Biochemist: The target is a PEGA domain-containing protein from Chloroflexales.

Target sequence: MESQSGQITISRNDERDIGIREVRVWIDAELVATLKYREQVTRSVAPGTHTVRVHNTLFGKQMEVDVAAGAHVHFSTANRSGCATSMIFLLGAGPIYIALERKEA

Starting binder: NLMKLMKKMRKIIWKYLDLVSEAEQKKKAEEGEEVEEGEVYPDPILFALLAIFAPIYLYSLYRYVEKGESEEEVEKEFEKAIKKTAKEVLQ

Folding the sequences together gives this model.
């Protein structure tokens, strides 16, 4: 029986996060959340392989994960300092880079 | 004042960058495009938009500072220009 779902949680609570801007979180082809600093999202998913993608407008990163029935997989995302250069400086936004890491269970 | 106008215009820039980014990412997801797992990738379309938005932003500041146009009028015309550019990219 494949009726039992798994869960994926993506949290944005890394201490190295610059604390500004949003991170859009996609699971497969669906936008599931737009995370501000210290927010998180949890989504029930079918067992099997899924793609978690984060994007902060300038950079993105994606990871594939296999979610077993009844399993709960955790990811951490952050807007980190990065090499975003002269045009962003003119517009007053700080340098922004992105992180996405799977947390160990 | 000038600082308030600058903040408002920067918010408009990011509003439309975010809208274009979301639409682009949705289209890529629907088309099944794959990015190599574990690698951070830049979005060149969004960086190109920043390059286009920068001179529009500077010209709007010129209109406010040098030509004395009202904060409200400059903001409205700025958003109109930014929105038009964003729509052209989304086509």
């Amino acid at each position: 029986m494949e009726s039992q779902s798994g869960q994926i949680t993506i949290s944005r609570n890394d201490e190295r996060d610059i604390g500004i801007r949003e991170v859009r979180v996609w699971i497969d082809a669906e936008l599931v959340a737009t995370l501000k600093y210290r927010e998180q999202v949890t989504r029930s998913v079918a067992p099997g392989t899924h793609t978690v993608r984060v994007h902060n407008t300038l950079f993105g990163k994606q990871m594939e994960v296999d979610v077993a029935a009844g399993a709960h997989v955790h990811f951490s995302t952050a807007n980190r300092s990065g090499c975003a250069t002269s045009m962003i400086f003119l517009l007053g936004a700080g340098p922004i880079y992105i992180a996405l890491e799977r947390k160990e269970a | 004042n000038l600082m308030k106008l600058m903040k408002k215009m920067r918010k408009i820039i990011w509003k439309y960058l975010d809208l274009v980014s979301e639409a682009e990412q949705k289209k890529k997801a629907e088309e099944g495009e794959e990015v190599e797992e574990g690698e951070v990738y830049p979005d060149p379309i969004l960086f190109a938009l920043l390059a286009i938005f920068a001179p529009i932003y500077l010209y709007s500041l010129y209109r406010y500072v040098e030509k004395g146009e009202s904060e409200e009028e400059v903001e409205k015309e700025f958003e109109k220009a930014i929105k038009k550019t964003a729509k052209e990219v989304l086509q």

All structures and binding effects here come from computation, not from experiments.

Step one is p.Ser21Gln/p.Ala29Val/p.Tyr41Arg. Binder Ser21 hydrogen-bonds to target His55, binder Ala29 touches the target's own Ala29, and binder Tyr41 lies against target His55, Gly60 and Lys61. Does predicted affinity rise or fall?

Structural biologist: It falls sharply. No reliable bound arrangement emerges, so contacts cannot identify the cause. The starting binder remains the working design.

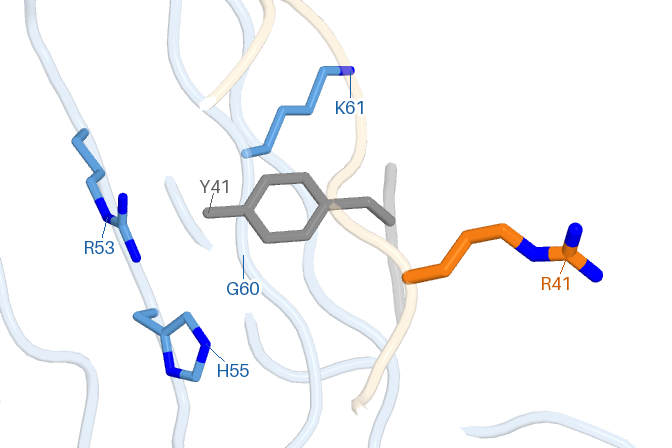
The binder's p.Tyr41Arg edit beside target Arg53, His55, Gly60 and Lys61, with the old side chain gray, the new one orange and target residues blue. Here and below, any dashes link polar atoms that lie close in one sampled model; the text follows the consensus of the predictions, so the two can differ.

Biochemist: Binder Glu22 touches target Arg24, while binder Val40 and Phe47 both meet target Phe59. Does p.Glu22Gln/p.Val40Phe/p.Phe47Trp leave modelled binding unchanged?

Structural biologist: No, it goes down. Gln22 hydrogen-bonds to target Arg24, but Phe40 shifts toward target Arg53 and Gly60, and Trp47 finds no stable partner. The bulkier rings may fit poorly around Phe59, though neither is tested alone.

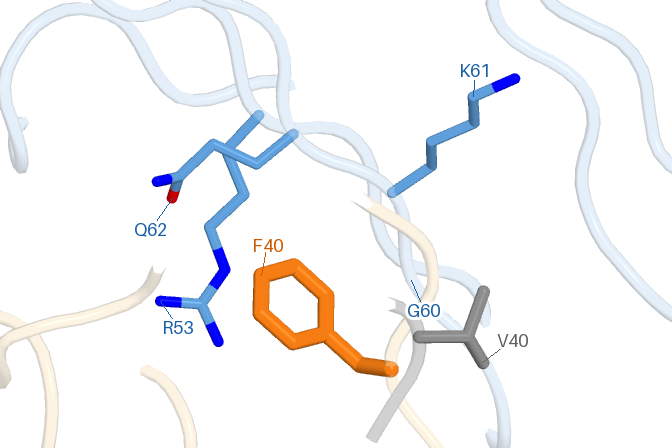
The p.Val40Phe edit near target Arg53, Gly60, Lys61 and Gln62, with the old binder overlaid on the new pose.

Biochemist: Binder Arg10, in the first helix, rests against target Leu91 and Gly92. What is the predicted impact of p.Arg10Gln?

Structural biologist: Binding strength is essentially unaffected. Glutamine keeps the same neighbors, so the positive charge seems dispensable beside these uncharged residues. The edit is not kept.

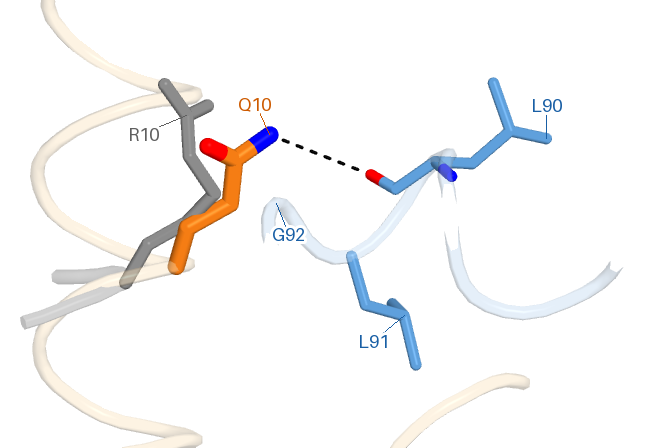
The p.Arg10Gln edit beside target Leu90, Leu91 and Gly92.

Biochemist: Binder Glu37 lies by target Met63 and the like-charged Glu64, Tyr41 pairs backbones with target Gly60, and binder Tyr57 touches target Leu91. Would p.Glu37Asp/p.Tyr41Glu/p.Tyr57Phe be expected to loosen the grip?

Structural biologist: No, the predicted grip stays about the same. Asp37 hydrogen-bonds to the target's Glu64 backbone and Phe57 reaches target Leu90 as well, while Glu41 has no lasting contact. Gains may offset losses, and the working design stands.

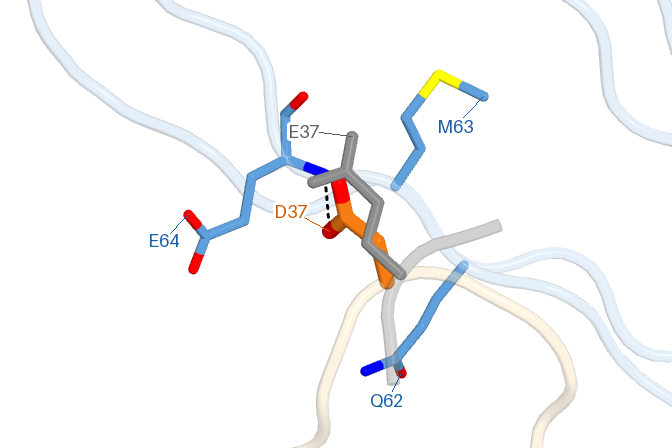
The p.Glu37Asp edit beside target Gln62, Met63 and Glu64.

Biochemist: Pro42, in the binder's loop, leans on target Phe59. What happens to computed binding with p.Pro42Trp?

Structural biologist: Very little. Tryptophan still meets Phe59, but binder Asp43 loses its backbone hydrogen bond to target Leu58. The larger ring apparently offers no net benefit, so proline stays.

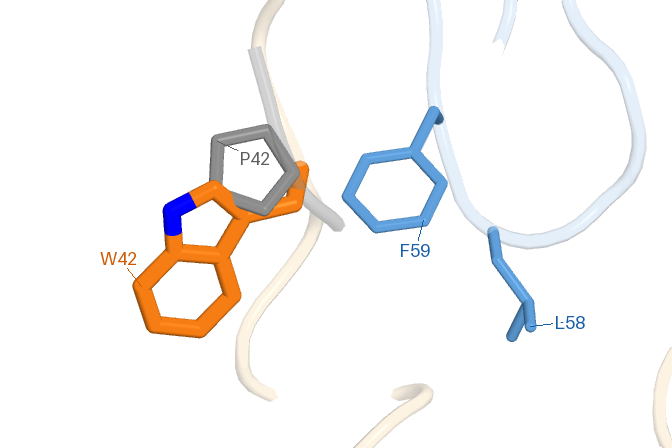
The p.Pro42Trp edit beside target Leu58 and Phe59.

Biochemist: Binder Asp18 forms salt bridges with target Arg21 and Arg24, Lys26 touches target Trp26, and Tyr41 sits against target His55. Tell me whether p.Asp18Pro/p.Lys26Arg/p.Tyr41Ser gains or loses predicted affinity.

Structural biologist: It loses a great deal, and the binder cannot be placed with confidence. Proline removes the acid and tends to disrupt helices, making it a plausible but unproven culprit.

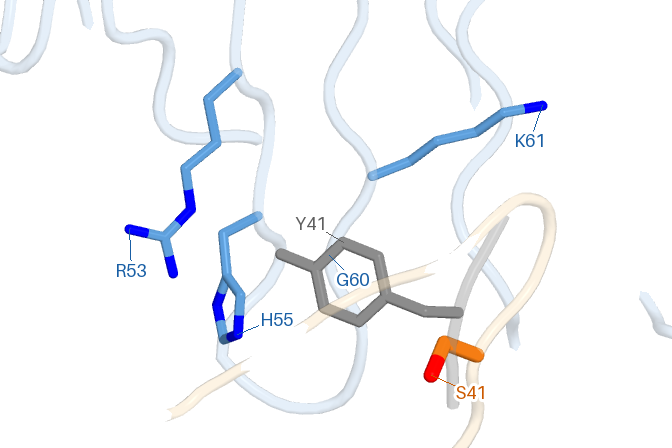
The p.Tyr41Ser edit near target Arg53, His55, Gly60 and Lys61.

Biochemist: In the binder's second helix, Leu46 touches target Thr57, and Phe47 touches target Leu58 and Phe59. Does p.Leu46Arg/p.Phe47Tyr leave predicted binding unchanged?

Structural biologist: Yes, roughly. Tyr47 makes no consistent contact, but Arg46 and Asp43 now lie against target Leu58, and binder Leu17 and Ile45 reach target Thr57. That rearrangement may compensate. Neither edit is kept.

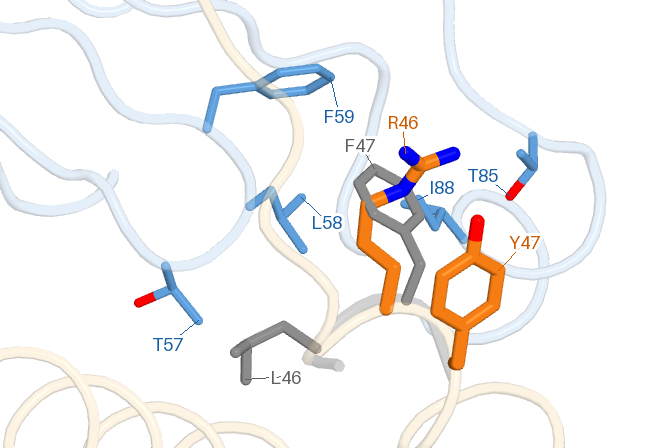
The p.Leu46Arg/p.Phe47Tyr edits near target Thr57, Leu58, Phe59, Thr85 and Ile88.

Biochemist: Binder Ala51 contacts target Met87. How does p.Ala51Trp affect modelled binding strength?

Structural biologist: It is about the same. Tryptophan meets that methionine and gains no other partner, suggesting spare room but little reward for filling it. Alanine stays.

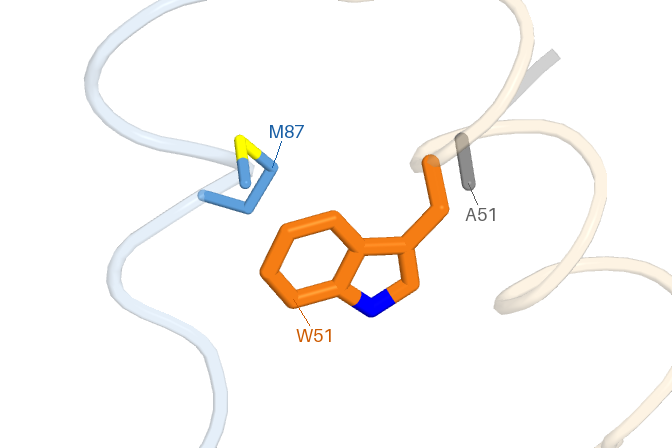
The p.Ala51Trp edit beside target Met87.

Biochemist: Binder Lys26 lies against target Trp26. Would p.Lys26Glu weaken the predicted grip?

Structural biologist: No, it holds about steady. Glutamate only grazes the ring, so this contact probably contributes little. The working design is unchanged.

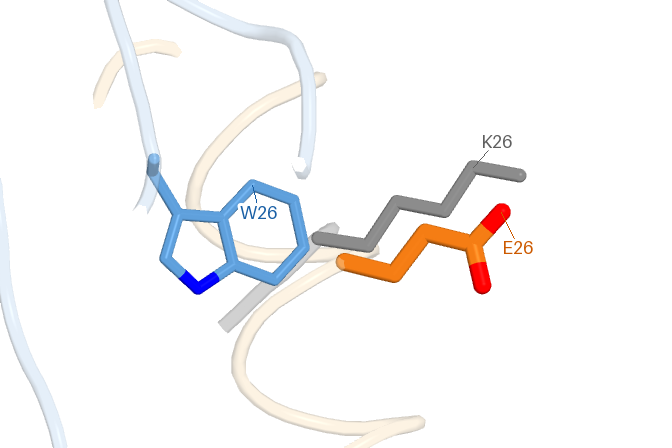
The p.Lys26Glu edit beside target Trp26.

Biochemist: Binder Glu22 touches target Arg24, Gln25 hydrogen-bonds to target Arg53 and His55, and Glu37 sits near target Glu64. What happens to computed binding with p.Glu22Lys/p.Gln25Phe/p.Glu37Arg?

Structural biologist: It gets weaker, with no dependable picture of the complex. Lysine would bring positive charge toward target Arg24, and phenylalanine cannot make glutamine's side-chain hydrogen bonds. Either could matter.

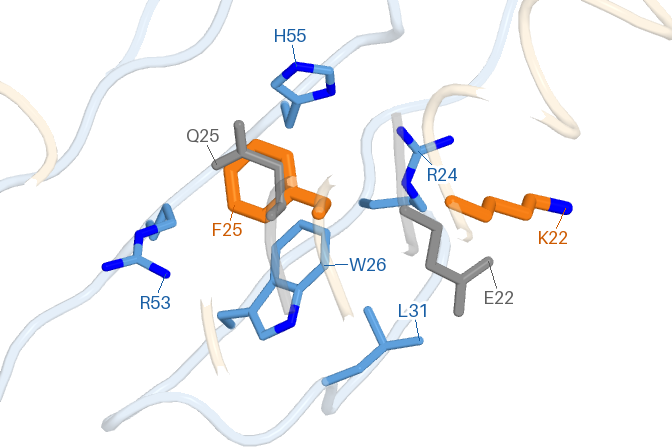
The p.Gln25Phe and p.Glu22Lys edits near target Arg24, Trp26, Leu31, Arg53 and His55.

Biochemist: Binder Arg10 meets target Leu91 and Gly92, and Trp14 nestles among target Arg21, Thr57, Leu58 and Ala93. Does p.Arg10Tyr/p.Trp14Tyr gain or lose predicted affinity?

Structural biologist: It loses affinity, and its placement is uncertain. Tyrosine may cover that patch less fully than Trp14 does, but the edit at position 10 could also be responsible.

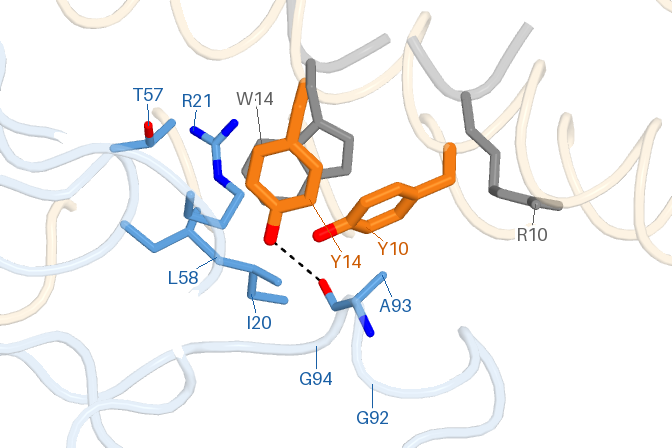
The p.Trp14Tyr and p.Arg10Tyr edits near target Ile20, Arg21, Thr57, Leu58, Gly92, Ala93 and Gly94.

Biochemist: Binder Gln25 sits among target Trp26, Arg53 and His55, while Glu37 touches target Met63 close to Glu64. Does p.Gln25Glu/p.Glu37Leu leave modelled binding unchanged?

Structural biologist: No, it goes up, and this becomes the working design. Glu25 forms a salt bridge with target Arg53 and keeps the His55 hydrogen bond. Leu37 settles against target Gln62 and Glu64. Added attraction and relieved repulsion could both help, but their shares are unknown.

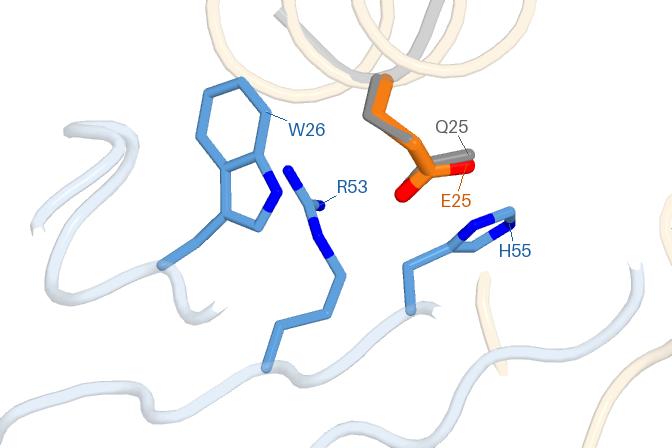
The p.Gln25Glu edit beside target Trp26, Arg53 and His55.

Biochemist: Binder Phe47 rests on target Leu58 and Phe59. What is the predicted impact of p.Phe47His?

Structural biologist: Binding strength decreases greatly. Histidine retains both neighbors, so the contacts alone don't explain it. A smaller, more polar ring may suit this greasy spot poorly, although tyrosine is tolerated here alongside Arg46. Phenylalanine stays.

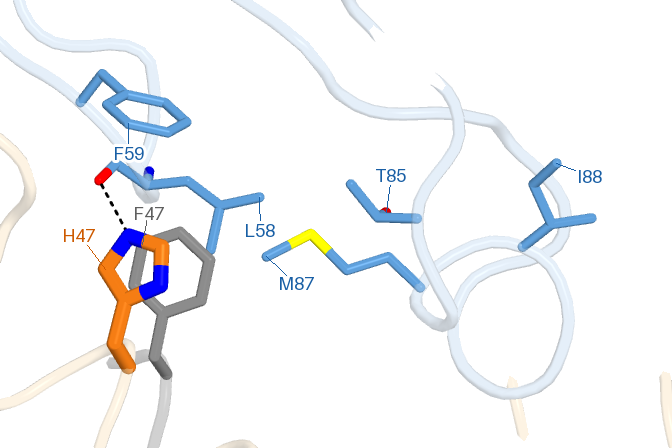
The p.Phe47His edit near target Leu58, Phe59, Thr85, Met87 and Ile88.

Biochemist: Binder Ser21 now hydrogen-bonds to target Arg24 and His55, Leu37 touches target Gln62 and Glu64, and Gly38 pairs backbones with that Gln62. Would p.Ser21Tyr/p.Leu37Asp/p.Gly38Asp be expected to lose grip?

Structural biologist: Yes, the predicted grip loosens drastically, leaving no credible bound model. Tyrosine might crowd serine's site, or losing glycine might strain the loop. Asp37 is tolerated in an earlier combination, so it is a less obvious suspect.

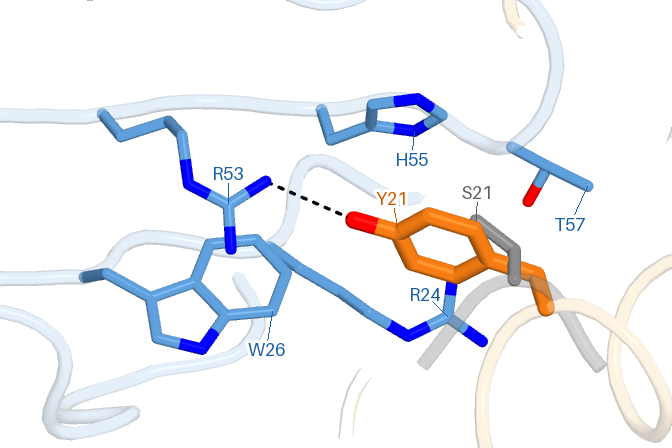
The p.Ser21Tyr edit near target Arg24, Trp26, Arg53, His55 and Thr57.

Biochemist: Binder Arg10 touches target Leu91, Glu39 brushes target Gly60 and Lys61, and Leu46 meets target Thr57. What happens to computed binding with p.Arg10Gln/p.Glu39Tyr/p.Leu46Thr?

Structural biologist: It improves, and all three edits join the working design. Thr46 adds a hydrogen bond to the target's Thr57 backbone, which leucine's side chain cannot make. Gln10 touches target Leu91 and Gly92, while Tyr39 remains peripheral. Since p.Arg10Gln alone is neutral earlier, threonine is an appealing explanation, but it is not isolated.

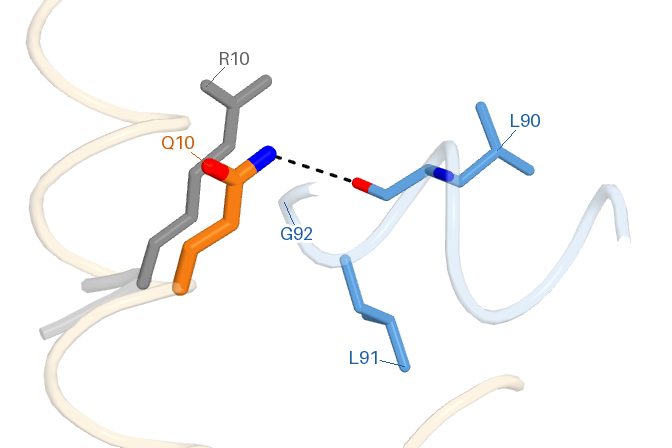
The p.Arg10Gln edit next to target Leu90, Leu91 and Gly92.

Biochemist: Binder Leu50 now only skims target Leu58 and Leu91. Tell me whether p.Leu50Ile gains or loses predicted affinity.

Structural biologist: It gains, and is carried forward. Ile50 also lightly touches target Met87 and Leu90. Binder Gln10 and Ile13 reach Leu90 too, and Gln10 hydrogen-bonds to the target's Phe89 backbone. Isoleucine's different branching may seat this hydrophobic target helix better, despite some contacts lost elsewhere.

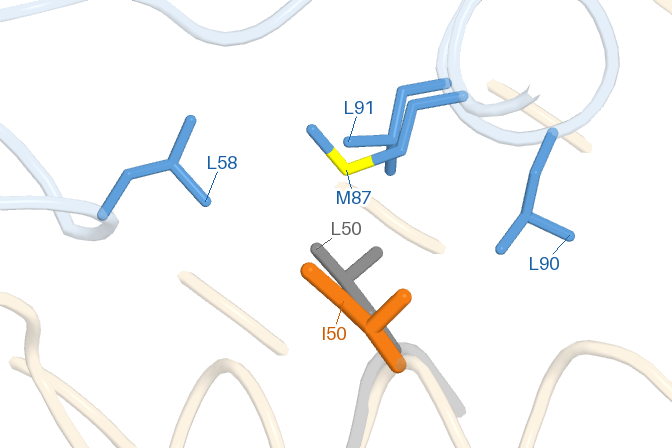
The p.Leu50Ile edit near target Leu58, Met87, Leu90 and Leu91.

Biochemist: Binder Ser21 hydrogen-bonds to target Arg24, Glu22 touches that same arginine, and Pro42 meets target Phe59. Does p.Ser21Val/p.Glu22Arg/p.Pro42Asp leave predicted binding unchanged?

Structural biologist: No, it drops steeply, and the binder's position becomes unreliable. Valine removes a hydroxyl, arginine would face a like charge, and aspartate puts charge beside an aromatic ring. Any could contribute, and none is kept.

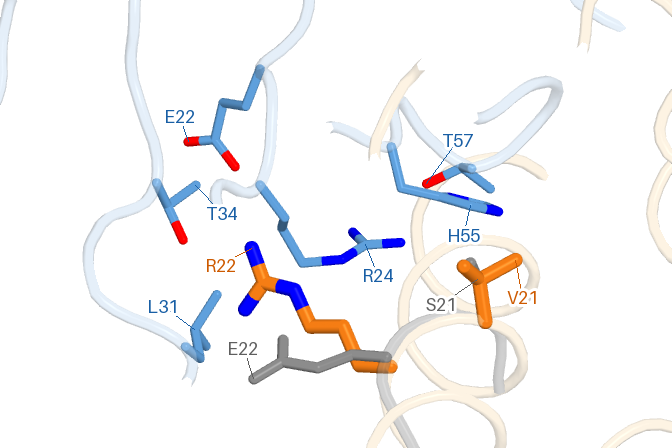
The p.Glu22Arg and p.Ser21Val edits, overlaid on the earlier design's pose, near target Glu22, Arg24, Leu31, Thr34, His55 and Thr57.

Biochemist: Which design comes out best overall?

Structural biologist: The one carrying p.Arg10Gln/p.Gln25Glu/p.Glu37Leu/p.Glu39Tyr/p.Leu46Thr/p.Leu50Ile. It is predicted to bind far better than the start, with a confidently modelled interface.

Final binder: NLMKLMKKMQKIIWKYLDLVSEAEEKKKAEEGEEVELGYVYPDPITFALIAIFAPIYLYSLYRYVEKGESEEEVEKEFEKAIKKTAKEVLQ

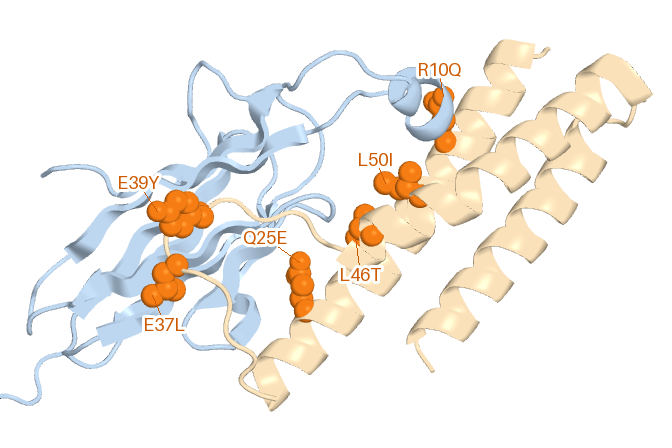
The whole final complex, with the target pale blue, the binder pale orange and side chains that differ from the start as orange spheres.

Biochemist: What does this target want from a binder?

Structural biologist: The predictions favor acidic and polar groups on the binder's first helix, facing the target's arginines. In the final model, Asp18 pairs with target Arg21, and Glu25 now pairs with target Arg24 while hydrogen-bonding to Trp26 and His55. Small, polar Ser21 also engages Arg24.

They favor hydrophobic side chains around target Leu58, Phe59 and the helix from Met87 to Leu91, supplied by binder Ile13, Trp14, Val40, Phe47 and, more lightly, Ile50. Binder Gln10 and Thr46 add hydrogen bonds to the target backbone. In the binder's loop, Gly38, Tyr41 and Asp43 pair backbones with target Gln62, Gly60 and Leu58, and uncharged Leu37 sits beside target Glu64.

The clearest thing to avoid is histidine at binder position 47. Proline at 18, larger residues at 21, positive charge at 22, phenylalanine at 25 and tyrosine at 14 also look risky, though each appears only in combinations. Extra bulk at 42 or 51 brings no predicted gain.